Mutating a minibinder against a metal dependent phosphohydrolase

The target is a metal dependent phosphohydrolase from Selenomonadales.

Target sequence: MRQISLNDVIPGMTLARHLLNKKGQVLLASGVTLTEEYLDKLRALDVNALFIRDNRYADIKIPEYLSLETQQRALAILSTTMEKVNRGENFAMDPICSLASDIVEELILQPSVAIQLTGIATHDDYTLAHSLNCAIYTALLARFCNFSILQIKEITCGALLHDLGKIEVDKEIINKPDRLTEQEFGIIKQHPESGFHLLVNKRWEISSLVAHMAWQHHEKVDGTGYPRGLQGEEILNYARLLTITDVYEAITGHRPYRKAMEPDEAYNIIASGLGTSFDETYGRVFLSKIATYMPGMEVLLNTGDLAVVVSIPGSSPQRPVIRLISYPDGSPYMPTRDLRLADNPQILISKIQNRKE

Starting binder sequence: SKEIQEFLRMLINLLESGKASSVKIFLEVQEFLDFYYRELSEEDVEEINEAVFKLLREDDPEHRKRMAEVVKRVLKEVERR

All structures and binding outcomes here are predictions, with no experimental measurements behind them.

1. The first variant is E3->Q + F26->W + F35->L. In the starting binder, our baseline, E3 on helix 1 rests against target I187. On helix 2, F26 meets target I251 and M261, and F35 lies against target K166, V169, I173 and I188. When you put these mutations into the binder, predicted affinity falls sharply. Q3 moves to target L180, W26 keeps only target I251, and L35 keeps only target I188. Thinner hydrophobic packing may explain the loss, though no single mutation can be blamed. The baseline stays.

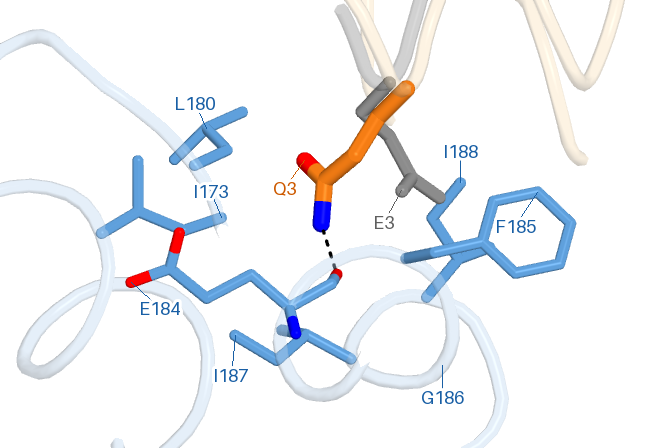
E3->Q near target L180, F185 and I187, with the old side chain in gray, the new one in orange and target residues in blue. Here and below, any dashes link polar atoms that lie close in one sampled model; the text goes by what most predictions agree on, which may be fewer bonds.

2. Next comes E6->D + L33->R + F35->Q. Binder E6, on helix 1, touches target F185 and sits near the like charge of target E182. On helix 2, L33 leans on target Y257, and F35 covers the target patch around I188. If this set goes ahead, the baseline will be by far the better predicted binder, so it is dropped. The variant has no reliable modelled placement, which leaves no new contacts to read. Putting polar side chains in place of nonpolar ones plausibly makes this face harder to bury.

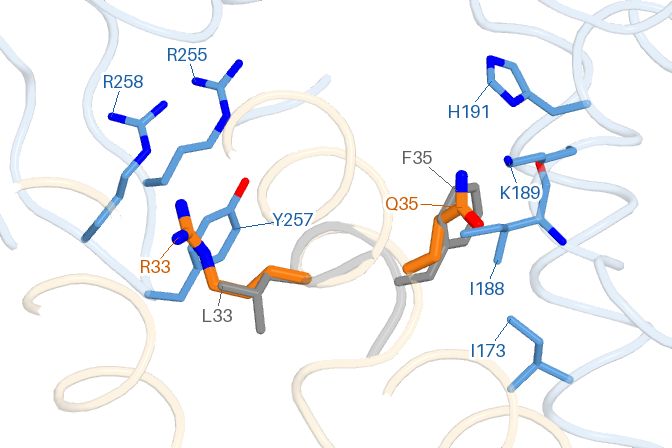
F35->Q and L33->R, with the variant laid onto the earlier design's pose beside target I173, I188 and Y257.

3. K2->R + E6->V alters only helix 1, where K2 grazes target L180, T181 and E182, and E6 touches target F185. What the pair does to predicted binding is weaken it. R2 only brushes target K176, P177 and D178, V6 settles against target L180, and binder Y36 loses target I188. Removing an acid near target E182 might seem helpful, but any relief appears to be outweighed, perhaps by the rearranged packing. Neither mutation is kept.

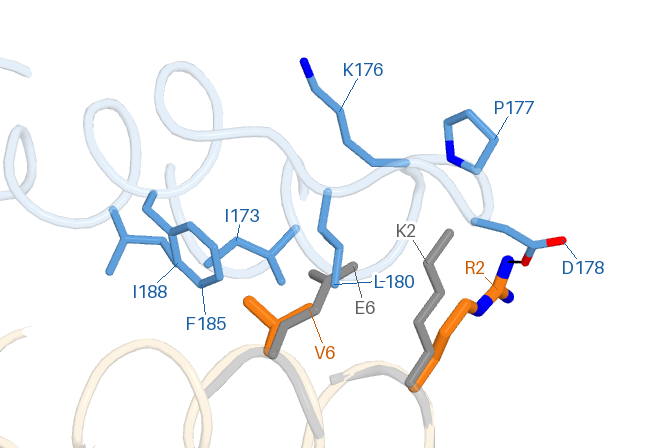
E6->V and K2->R, with the old binder laid onto the new pose near target P177, L180 and F185.

4. In S1->T + L33->A + F35->R, the binder's terminal S1 starts in faint contact with target P177, L33 on target Y257, and F35 on the target patch around I188. The triple substitution greatly reduces predicted affinity and is discarded. T1 has no lasting contact, A33 still reaches target Y257, and R35 only skims target I188. The binder shifts and gains some contacts, but its E31 loses a hydrogen bond to target Y226 and its D34 a salt bridge to target K166. Arginine is probably a poor match for a largely nonpolar patch bordered by lysine.

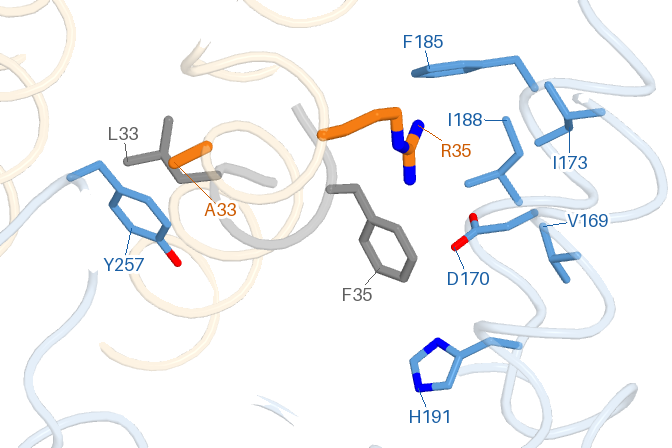
F35->R and L33->A beside target V169, I173, I188 and Y257.

5. Consider F7->I + E28->S + F32->Y. Binder F7, on helix 1, lightly touches target F185. On helix 2, E28 forms a salt bridge with target K189 and F32 grazes target I188. When you make these changes, computed affinity falls. Neither I7 nor S28 holds a stable contact, although Y32 now packs against target I188 and binder E3 against target L180. The added packing may not repay the lost salt bridge. The baseline is unchanged.

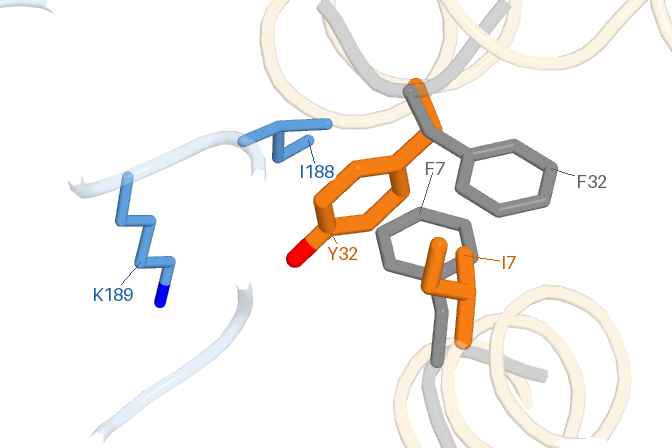
F32->Y and F7->I with target I188 and K189.

6. V23->T + F26->P + R57->Y spans helices 2 and 3. Binder V23 contacts target I269, F26 contacts target I251 and M261, and R57 pairs with target E265. If these mutations go ahead, the baseline is expected to be much the stronger binder, so it stays. No dependable bound arrangement emerges. Proline lacks the backbone amide hydrogen that a helix needs, making P26 a natural suspect, but the loss of the aromatic ring or the salt bridge could also matter.

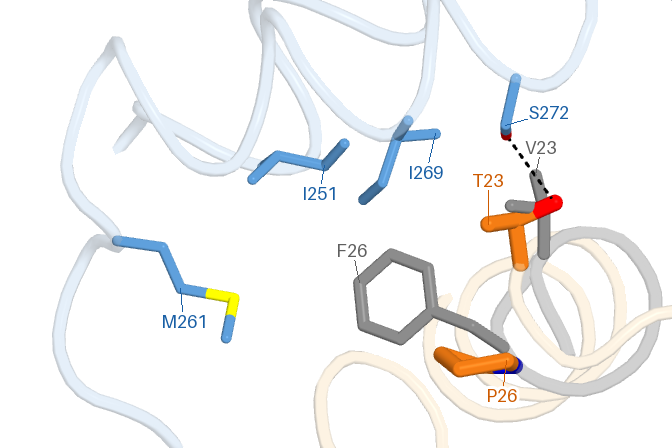
V23->T and F26->P near target I251, M261 and I269.

7. E3->F + F35->L revisits binder E3, which lies on target I187, and F35, which spans target K166, V169, I173 and I188. What this combination does to modelled binding is weaken it, and it is set aside. F3 finds a nonpolar surface on target I173, L180 and F185, while L35 retains only target I188. New hydrogen bonds appear elsewhere, but binder F26 loses target M261 and binder Y36 loses target I188. The gains seem not to offset the packing lost along helix 2.

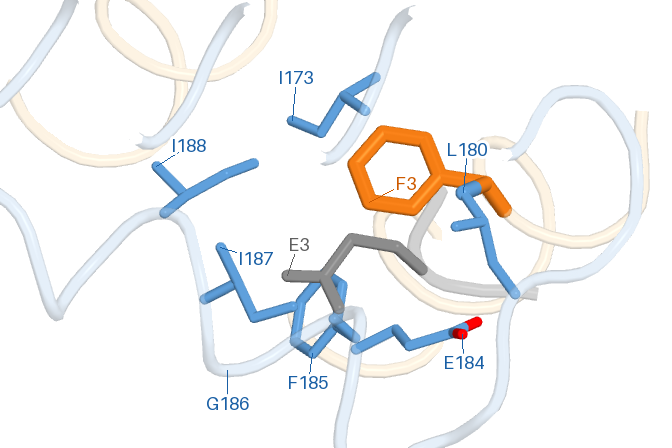
E3->F among target I173, L180, F185 and I187.

8. The next variant is F35->L + L55->V + H63->T. Binder F35 occupies the same target patch, while L55 on helix 3 and H63 on helix 4 make no persistent target contact. The combined substitution reduces predicted affinity and is not kept. L35 touches target V169 and I188 but misses K166 and I173, and V55 and T63 remain out of contact. The smaller side chain at binder position 35 may be costly in this pose, but the other mutations could disturb the binder's own fold.

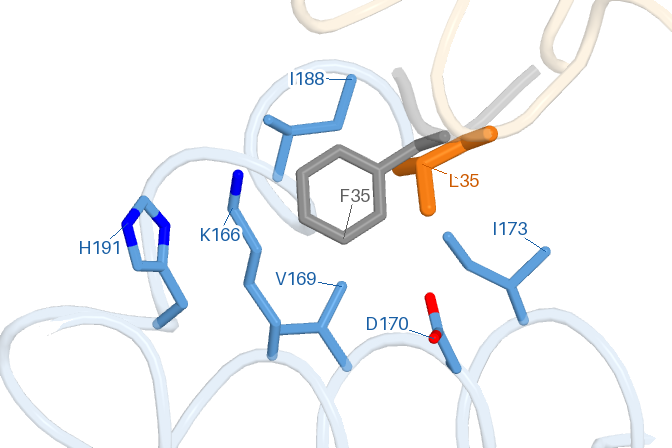
F35->L beside target K166, V169, I173 and I188.

9. K24->R + L27->E + Q30->D runs along one face of helix 2. Binder K24 grazes target T224, L27 rests on target V247, and Q30 makes a backbone hydrogen bond with target Y257 and a hydrogen bond to target R258. When you put these into the binder, predicted affinity rises, and the variant becomes the baseline. R24 lies against target Y226. E27 hydrogen bonds to target H218 and forms a salt bridge with target K220, despite the nearby acid of target D246. D30 adds contact with target Y257 and forms a salt bridge with target R258. The pose shifts, bringing binder V23 against target V247, S277 and F278. Matching acids to the target's basic residues is the likely benefit, although the credit belongs to the whole set.

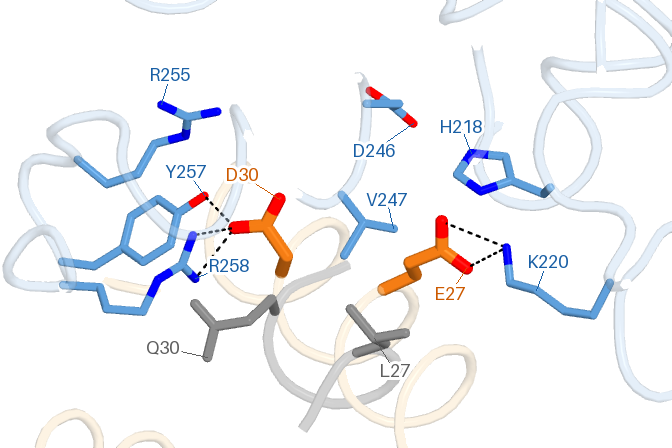
Q30->D and L27->E with target H218, K220, D246, Y257 and R258.

10. Now take S21->N + F35->L. In the new baseline, binder S21, in the loop before helix 2, just reaches target T224 and S277, and F35 touches target V169 and I188. If this pair goes ahead, the baseline will be outperformed in predicted binding, so both mutations are carried forward. N21 hydrogen bonds to target T224 and S277, while L35 has no regular target partner. The longer amide probably bridges a gap that serine could not. F35->L previously appeared only in losing variants, but F35 covers less of the target in the shifted pose, so there may be less to lose. Nothing here shows that leucine itself helps.

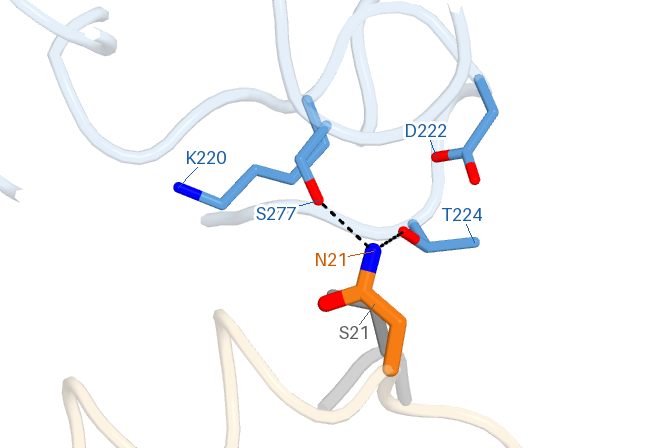
S21->N near target K220, D222, T224 and S277.

11. With N21->Y + E28->F + L56->M, the binder residues replaced are N21, bonded to target T224 and S277, E28, now against target Y226, and L56, which meets target I269 from helix 3. This substitution lowers computed affinity, and the baseline stands. Y21 trades the hydrogen bonds for packing against target T276, F28 turns to target F185, and M56 keeps target I269 while adding a backbone hydrogen bond with target S272. Binder D30 loses its backbone hydrogen bond with target Y257. The result fits the idea that a compact polar residue suits binder position 21, without isolating it.

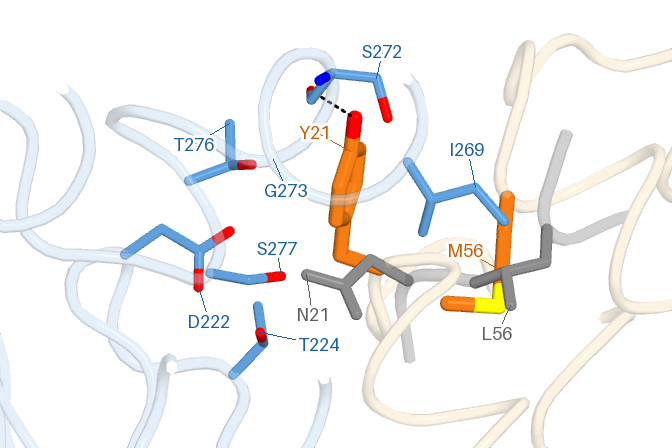
N21->Y and L56->M with target T224, I269, S272, T276 and S277.

12. R24->I + D30->N + Y37->K stays within helix 2. Binder R24 lies on target Y226, D30 bonds to target Y257 and pairs with target R258, and Y37 covers target P256 and Y257. What these mutations do to predicted binding is weaken it greatly, so none is retained. I24 moves to target K220 and T224, and K37 keeps the partners of the tyrosine. N30 still hydrogen bonds to target Y257 and R258, but the salt bridge is gone. Asparagine closely matches aspartate in shape, which suggests that charge matters here, though the other mutations may share the blame.

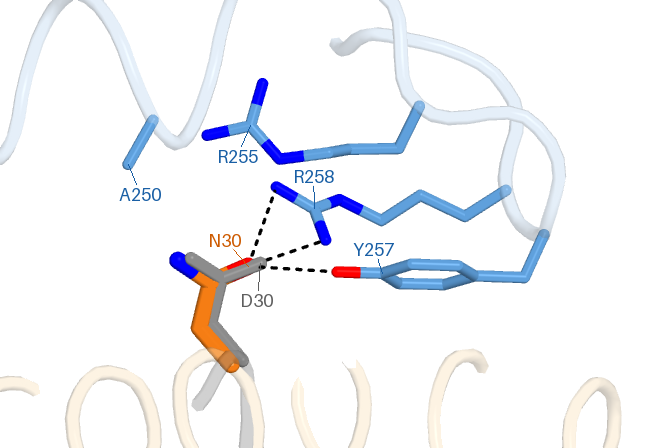
D30->N beside target A250, R255, Y257 and R258.

13. Next is F26->Y + E27->K + D34->Q, again on helix 2. Binder F26 sits against target A250, I251 and R258. E27 engages target H218, K220 and V247 near the acidic target D246, and D34 bonds to target Y126 and touches target Y257. When you introduce this set, modelled affinity falls, and the baseline remains. Y26 adds hydrogen bonds to target R258 and the backbone of target A250. K27 pairs with target D246 but gives up the glutamate's other contacts, and Q34 bonds to target T127 instead of Y126. Satisfying target D246 may be worth less than engaging H218 and K220, although the accompanying changes blur the comparison.

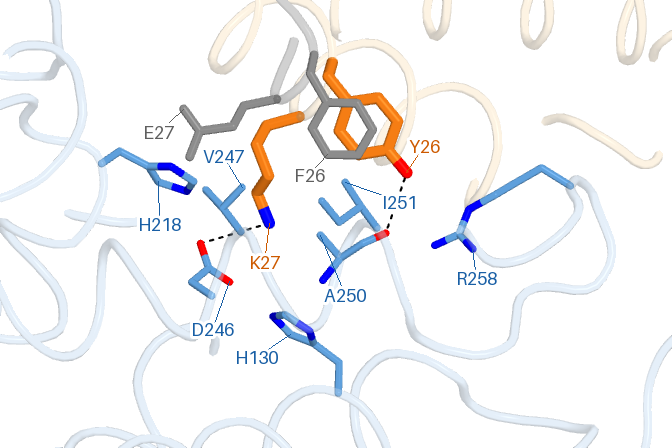
E27->K and F26->Y among target H218, D246, A250, I251 and R258.

14. E6->A + R24->E replaces binder E6, which touches target F185, and R24, which lies on target Y226. If the pair goes ahead, the baseline will still be the better predicted binder, so it is kept. A6 only brushes target L180. E24 stays on target Y226 and gains a salt bridge with target K189, which binder E28 now touches too. The contacts do not readily explain this loss, and they show that a new salt bridge is no guarantee of improvement.

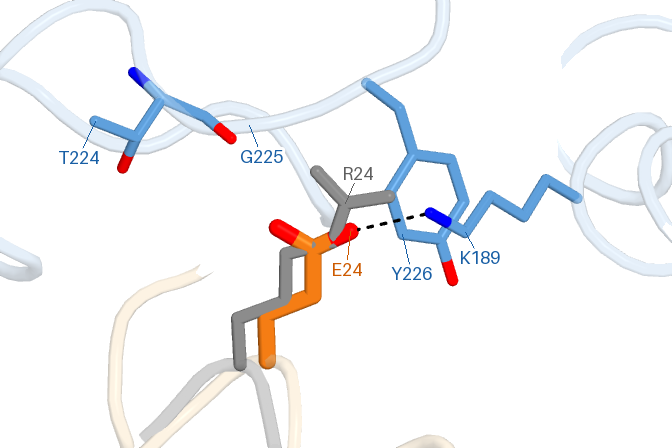
R24->E near target K189, T224, G225 and Y226.

15. In E3->Q + E28->Q + F53->W, binder E3 starts in slight contact with target I174, E28 against target Y226, and F53, on helix 3, against target R258 and M261. The triple substitution enhances predicted affinity, and all of it is carried forward. Q3 has no settled contact, and Q28 stays on target Y226. W53 keeps the old partners and also reaches target I251, as binder L56 now does. The larger indole ring probably covers this surface more fully, though removing two negative charges may contribute.

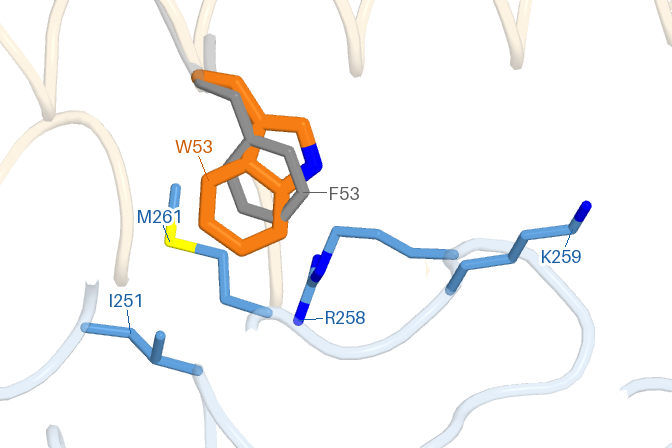
F53->W with target I251, R258, K259 and M261.

The best design overall is variant 15, which carries E3->Q + S21->N + K24->R + L27->E + E28->Q + Q30->D + F35->L + F53->W. It is predicted to bind far better than the starting design, and its interface is modelled with confidence.

Final binder sequence: SKQIQEFLRMLINLLESGKANSVRIFEQVDEFLDLYYRELSEEDVEEINEAVWKLLREDDPEHRKRMAEVVKRVLKEVERR

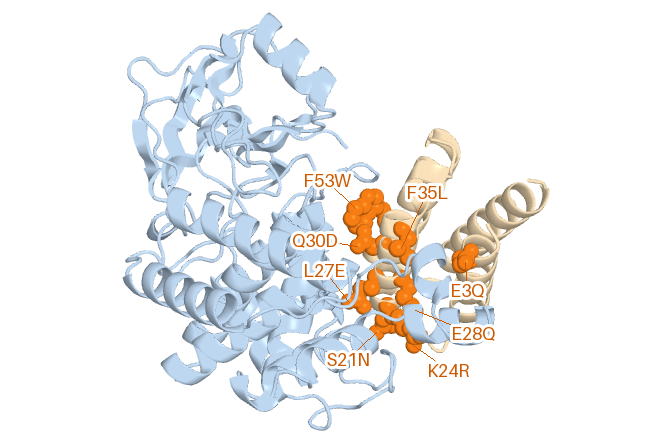
The whole final complex, with the target in pale blue, the binder in pale orange and the side chains that differ from the start as orange spheres.

Against this target, the predictions favor a binder whose helix 2 presents acids at positions 27 and 30, the first for target H218 and K220 and the second for target Y257 and R258. Polar side chains extend that network. Binder N21 bonds to target T224 and S277, R24 to the backbone of target T224 and G225, E31 to target H191, and D34 to target Y126.

They also favor nonpolar packing alongside these bonds. Aromatic residues at binder positions 26 and 53 meet target I251 and R258, while aliphatic V23 and L56 cover target V247 and I269 respectively. Binder L33, Y37 and V45 surround target Y257, binder N49 bonds to its backbone, and binder R57 pairs with target E265. Helix 1 and position 35 carry little of the final interface.

The changes to avoid, each seen only in combination with others, are proline within helix 2, a bulky ring at binder position 21, loss of the arginine at 24, charge reversal at 27, a neutral amide at 30, and polar or charged residues at 35. A mutation's predicted value also appears to depend on the pose and its companions, so one that appears in losing variants can be worth another look once the binder has shifted.